The starting design is a 63-residue helical minibinder that sits against the strands and neighbouring loops of LppP, a putative lipoprotein from Mycobacterium tuberculosis.

Target sequence: CAWKPPTTRPSPPNTCKDSDGPTADTVRQAIAAVPIVVPGSKWVEITRGHTRNCRLHWVQIIPTIASQSTPQQLLFFDRNIPLGSPTRNPKPYITVLPAGDDTVTVQYQWQIGSDQECCPTGIGTVRFHIGSDGKLEALGSIPHQ

Starting binder: DFAYLEGYITPEVVKIFKDIKRKNPGLEYADFFRLFARKVRKNHPKLSDFELKYILALLRDRQ

Co-folded model of the target and the binder:
């Protein structure tokens, strides 16, 4: 029995073009800047998405040597401009929920007490958007940071 | 451990990936994944969305 990301609701129809998001080179450079956390492993993009207004993009990365509690990271982009990661350190059990118009909702989970690795019971969400200063901004506290 | 997913990087799956890429230049990720998942599941119906995303990630990394 291994933890898998929860099944989320279907995403709304995609109204954005591939060119609205970060280029492959921009994403590659952003991933390369994330320190390796699993010896012998590298970071790979597992999935990506964006807000319905096509401006705030995210890329989710996971190590190539990974377990159910392996730390993961999110990288945000204002179209092709890197905005960095929402947390300094990678975190396990990251799920990106279906997007809002200009917000990205991220669910974090964590083990509490005697929780089995498959089955963390800690859970919290936080929304992100691009602030008026053009930087990534959390709307509220990042859970369990 | 997700190492077992390397075993799904077969000539069949590589061909599916390359064919979709060739026939659909510039296709956005969500649409690409949907098509990739549908075609791979014909012979591998028990693969979850997460497993398919991981397989796709490995294929894209090797480009």
């Amino acid at each position: 029995c291994a933890w898998k990301p929860p099944t989320t609701r279907p995403s709304p129809p995609n109204t954005c073009k591939d060119s609205d998001g970060p280029t492959a080179d921009t994403v590659r450079q952003a991933i390369a800047a994330v320190p390796i956390v699993v010896p012998g492993s590298k970071w790979v993009e597992i999935t990506r998405g964006h807000t319905r207004n096509c401006r705030l993009h995210w890329v989710q990365i996971i190590p190539t040597i990974a377990s159910q509690s392996t730390p993961q990271q999110l990288l945000f982009f204002d179209r092709n401009i890197p905005l960095g990661s929402p947390t300094r350190n990678p975190k396990p059990y990251i799920t990106v929920l279906p997007a809002g118009d200009d917000t990205v909702t991220v669910q974090y989970q964590w083990q509490i007490g005697s929780d089995q690795e498959c089955c963390p019971t800690g859970i919290g969400t936080v929304r992100f958007h691009i602030g008026s200063d053009g930087k990534l901004e959390a709307l509220g506290s990042i859970p369990h940071q | 451990d997700f190492a077992y997913l390397e075993g799904y990087i077969t000539p069949e799956v590589v061909k599916i990936f390359k064919d979709i890429k060739r026939k659909n230049p510039g296709l956005e990720y969500a649409d690409f994944f949907r098509l990739f998942a549908r075609k791979v599941r014909k012979n591998h119906p028990k693969l979850s969305d997460f497993e398919l995303k991981y397989i796709l990630a490995l294929l894209r990394d090797r480009q």

All structures and binding effects here come from computation, not measurement.

The binder's fourth helix supplies most of the interface. Its Phe50, Lys53 and Tyr54 gather around the target's Ile46, while its Arg60 and Asp61 form salt bridges with the target's Glu45 and Lys42, respectively. Elsewhere, binder Phe2 rests on target Ile62 and Ala66, binder Glu28 meets target Asn14, and binder Tyr29 lies against target Thr47 and Arg48.

## Variant 1: Glu28 to tyrosine

Predicted binding with tyrosine in place of the binder's Glu28 is weaker. This loop position gives up its hydrogen bond to target Asn14, although the ring lies against Asn14, Arg48, Gly49 and His50 and bonds to the Gly49 backbone. The binder also shifts, parting its Phe2 from target Ala66 and its Tyr54 from target Ile46, which may outweigh the local gains.

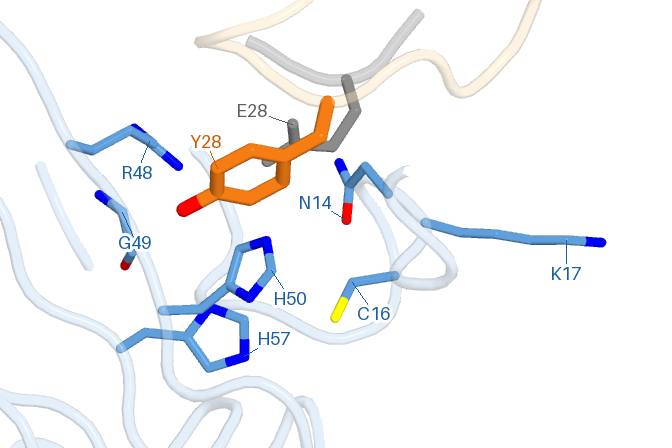
Binder Glu28 (gray) and its tyrosine replacement (orange), with target residues including Asn14, Arg48, Gly49 and His50 (blue). Throughout, dashed lines are the polar contacts of just the one model drawn; the text counts only contacts that most of the models share.

## Variant 2: Phe50 to methionine

With methionine in place of the binder's Phe50, computed affinity decreases relative to the baseline. The original ring, on the fourth helix, touches target Pro5 and Ile46. The variant cannot be placed reliably, but a flexible chain plausibly covers this nonpolar patch less well.

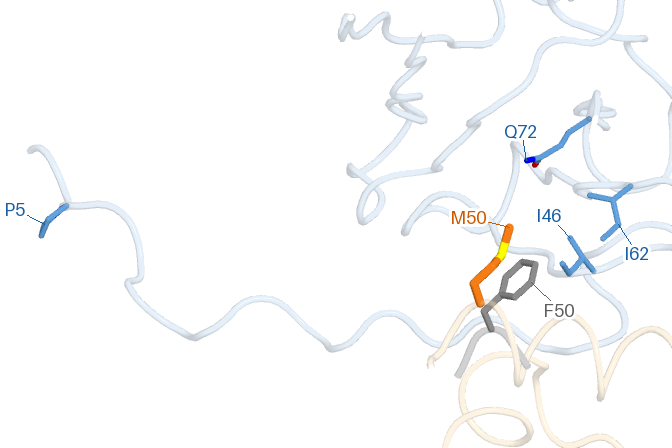
Methionine in place of binder Phe50, with target Pro5, Ile46, Ile62 and Gln72.

## Variant 3: Gly26 to lysine

The way I see it, lysine in place of the binder's Gly26 is a predicted gain for binding. Either loop residue only grazes target Asp18, and although binder Phe2 picks up target Gln68, the contacts offer no clear explanation. Lys26 joins the baseline.

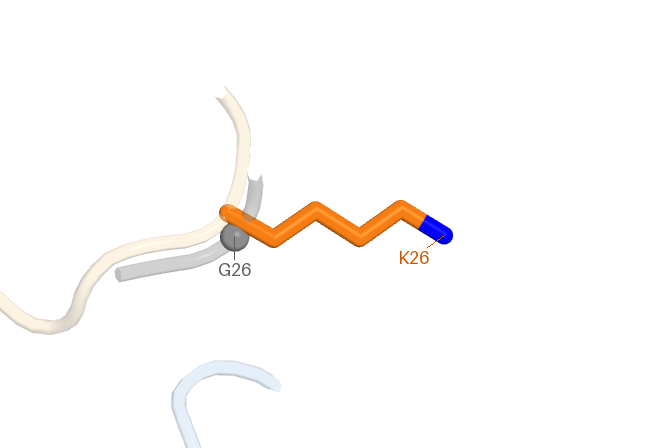
Lysine in place of binder Gly26, with no target residue near enough to show.

## Variant 4: Phe50 to tyrosine, Arg60 to asparagine

With tyrosine in place of the binder's Phe50 and asparagine in place of its Arg60, the modelled interaction is badly undermined. No dependable pose emerges. Tyrosine would bring a polar hydroxyl toward the nonpolar surface around target Pro5, and neutral asparagine cannot keep the salt bridge to target Glu45. Either change, or both, could be responsible.

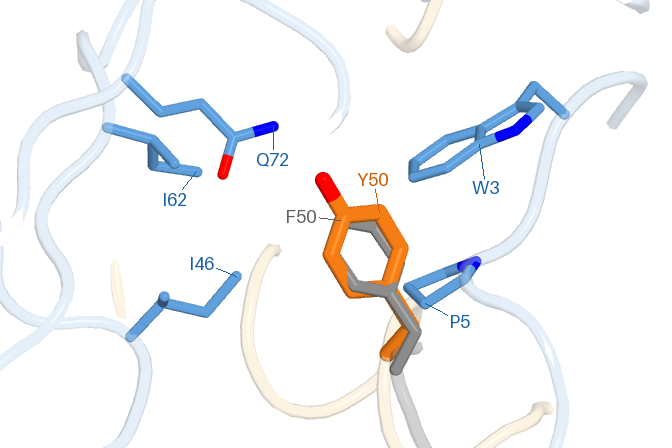
Tyrosine in place of binder Phe50, with target residues including Trp3, Pro5, Ile46 and Ile62.

## Variant 5: Lys53 to phenylalanine

Binding is predicted to be much weaker with phenylalanine in place of the binder's Lys53. In the baseline, this fourth-helix lysine lies along target Ile46 and Thr47. The variant's placement is uncertain, though a rigid ring may not fit where a slender chain does.

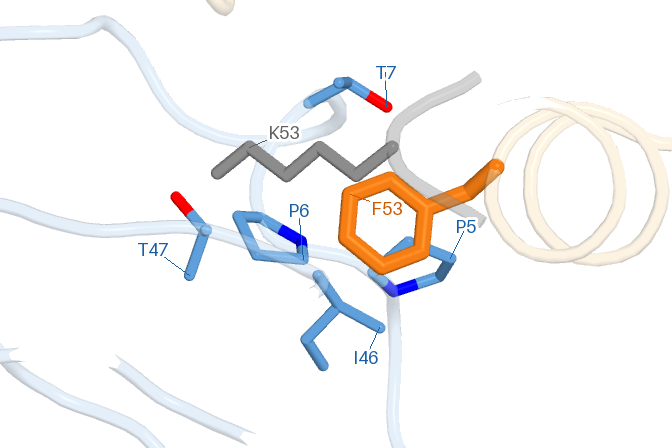
Phenylalanine in place of binder Lys53, with target residues including Pro5, Ile46 and Thr47.

## Variant 6: Glu28 to tyrosine, Tyr29 to phenylalanine

With tyrosine in place of the binder's Glu28 and phenylalanine in place of its Tyr29, predicted affinity increases over the baseline. Tyr28 trades glutamate's hydrogen bond with target Asn14 for packing against Asn14 and Asp18, plus hydrogen bonds to the backbone of Cys16, Lys17 and Asp18. Phe29, on the binder's third helix, stays against target Thr47 and Arg48 but loses tyrosine's bond to the Ile46 backbone.

Since Tyr28 was unfavorable earlier, removing its neighbour's hydroxyl may let it settle differently, though this variant cannot divide the credit. Both changes carry forward.

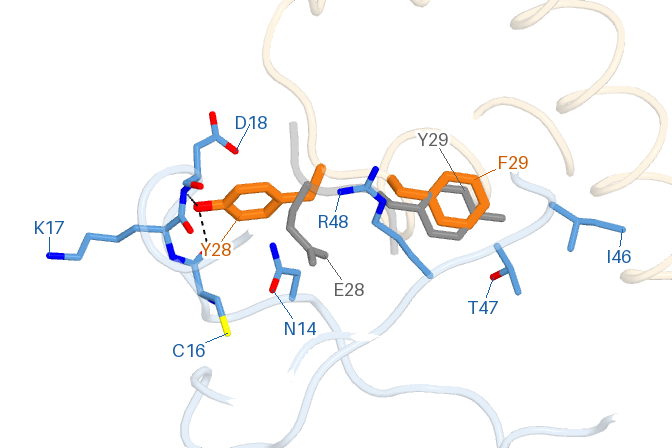
Tyrosine and phenylalanine in place of binder Glu28 and Tyr29, with target residues including Asn14, Asp18, Thr47 and Arg48.

## Variant 7: Asp61 to methionine

I read methionine in place of the binder's Asp61 as a large loss for predicted binding. Near the end of the fourth helix, methionine still touches target Lys42 and Val44 and even reaches Thr64, but the salt bridge to Lys42 disappears. Extra packing here seems a poor substitute for that charge pair, although contacts with target Ile46, Ile62 and Ala66 also thin out.

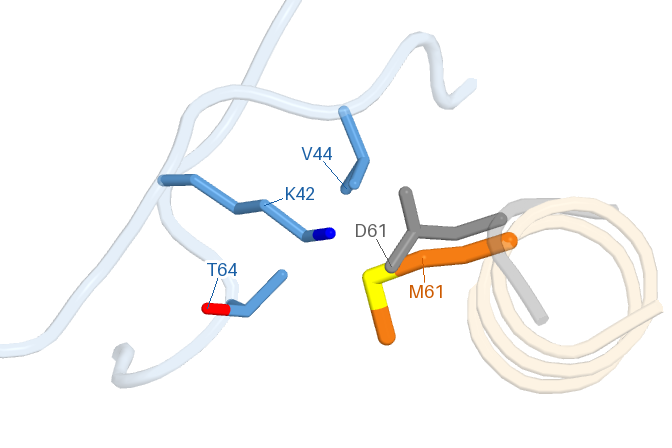
Methionine in place of binder Asp61, with target Lys42, Val44 and Thr64.

## Variant 8: Lys26 to glycine

With glycine back in place of the binder's Lys26, the computed interaction is essentially undisturbed. Neither residue does more than brush target Asp18, and contacts elsewhere come and go. Whatever lysine offered earlier seems dispensable in this setting, but the baseline keeps it.

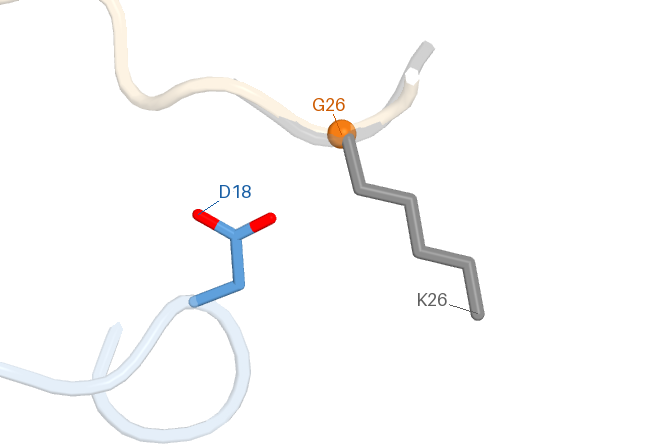
Glycine in place of binder Lys26, with target Asp18.

## Variant 9: Phe2 to valine

Expected binding with valine in place of the binder's Phe2 is far weaker. The phenylalanine lies across the target loop of Ala66, Ser67 and Gln68, with a backbone hydrogen bond to Ala66. Valine yields no trustworthy pose, and its short, branched side chain probably cannot span that surface.

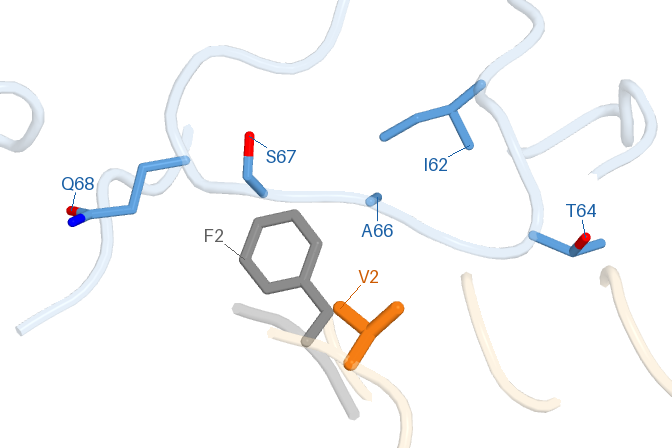
Valine in place of binder Phe2, with target residues including Ala66, Ser67 and Gln68.

## Variant 10: Phe29 to asparagine

With asparagine in place of the binder's Phe29, modelled affinity falls far below the baseline. Where the ring presses on target Thr47 and Arg48, the small polar side chain scarcely reaches Glu45 and Arg48. Binder Tyr28 also loses its packing on target Asn14, suggesting that the ring supports its neighbour too.

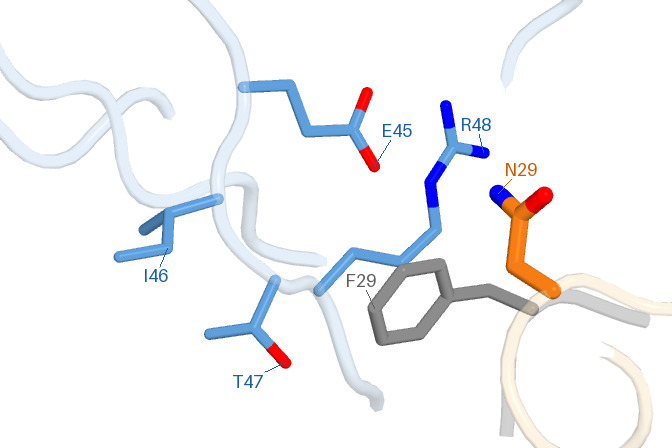
Asparagine in place of binder Phe29, with target Glu45, Ile46, Thr47 and Arg48.

## Variant 11: Phe29 to tyrosine, Tyr54 to isoleucine

As I see it, tyrosine in place of the binder's Phe29, together with isoleucine in place of its Tyr54, is a heavy predicted loss. In the baseline, Phe29 covers target Thr47 and Arg48, while Tyr54 touches target Ile46, Ile62 and Ala66 and bonds to the backbone of Pro63 and Thr64. Losing the ring at 54 could hurt, as could restoring the hydroxyl at 29. With paired changes and no reliable pose, the cause stays open.

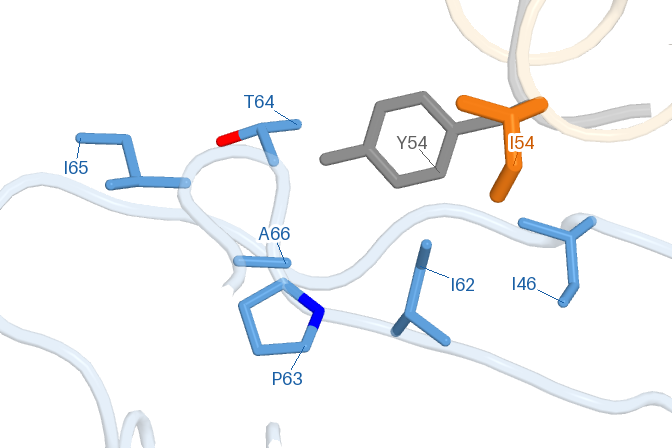
Isoleucine in place of binder Tyr54, with target residues including Ile46, Ile62, Pro63 and Thr64.

## Variant 12: Tyr28 to glutamate

Putting glutamate in place of the binder's Tyr28 undermines the predicted interaction. Glutamate forms hydrogen bonds with target Asn14 and His50, but gives up the ring's packing on Asn14 and Asp18 and the backbone bonds from Cys16 to Asp18. This isolates a contribution from Tyr28 when Phe29 is beside it.

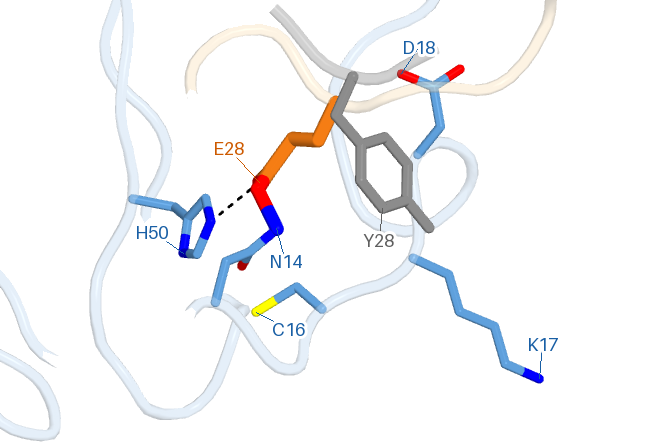
Glutamate in place of binder Tyr28, with target residues including Asn14, Asp18 and His50.

## Variant 13: Phe2 to histidine, Phe29 to threonine

With histidine in place of the binder's Phe2 and threonine in place of its Phe29, computed binding is much weaker. More polar side chains replace the rings that cover the target's Ala66 loop and its Thr47 and Arg48. Lost packing at either site is plausible, but the pose is too uncertain to say.

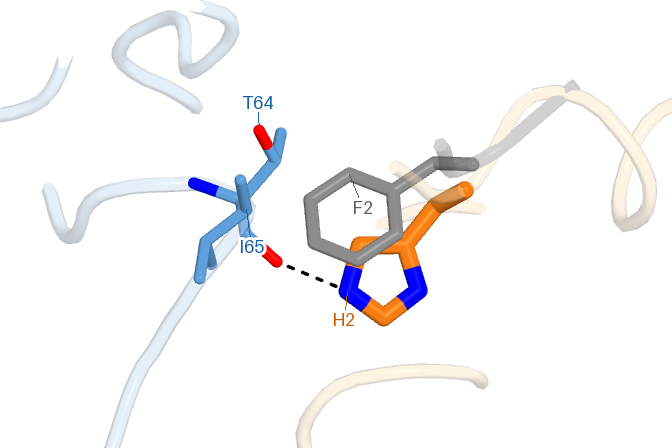
Histidine in place of binder Phe2, with the old binder overlaid on the new pose beside target Thr64 and Ile65.

## Variant 14: Tyr54 to phenylalanine

With phenylalanine in place of the binder's Tyr54, predicted affinity increases over the baseline. The ring stays on target Ile46 and Ile62 and now leans on Thr64 instead of Ala66, while the hydrogen bonds to the Pro63 and Thr64 backbone vanish. Those bonds may not have repaid the cost of taking the hydroxyl out of water. The change is kept.

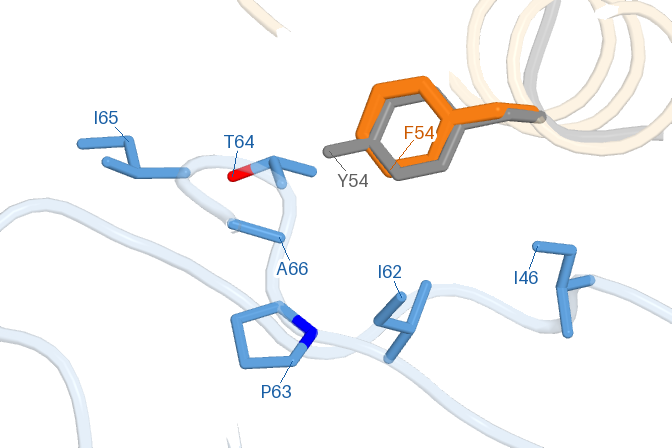
Phenylalanine in place of binder Tyr54, with target residues including Ile46, Ile62, Thr64 and Ala66.

## What LppP wants from a binder

The best design carries Lys26, Tyr28, Phe29 and Phe54, and is predicted to bind far better than the starting one.

Final binder: DFAYLEGYITPEVVKIFKDIKRKNPKLYFADFFRLFARKVRKNHPKLSDFELKFILALLRDRQ

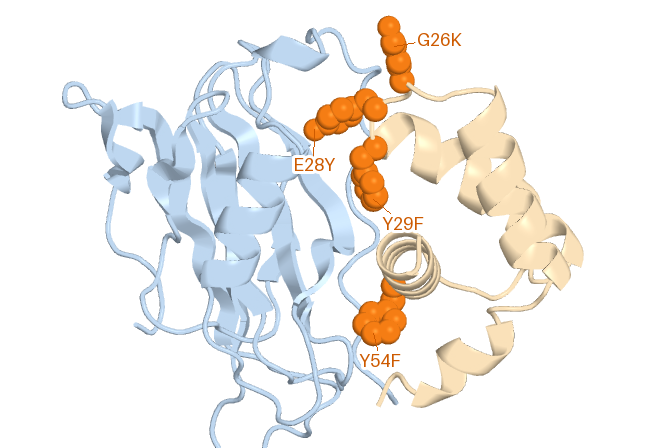
The final complex, with the target pale blue, the binder pale orange and the side chains that differ from the start as orange spheres.

The predictions favor phenylalanine at binder position 2 against the target's Ala66 loop, at 29 against target Thr47 and Arg48, and at 50 and 54 around target Ile46 and Ile62. Tyrosine suits binder position 28 alongside Phe29, though not in the starting design, and position 26 seems to matter little once that pair is present.

They also favor keeping the binder's slender Lys53 and an acidic residue at 61 facing target Lys42. Binder Arg60 retains its salt bridge to target Glu45, but is never changed alone. The changes to avoid are smaller or more polar replacements for the phenylalanines, a bulky ring at 53, and trading the charge at 61 for hydrophobic contact.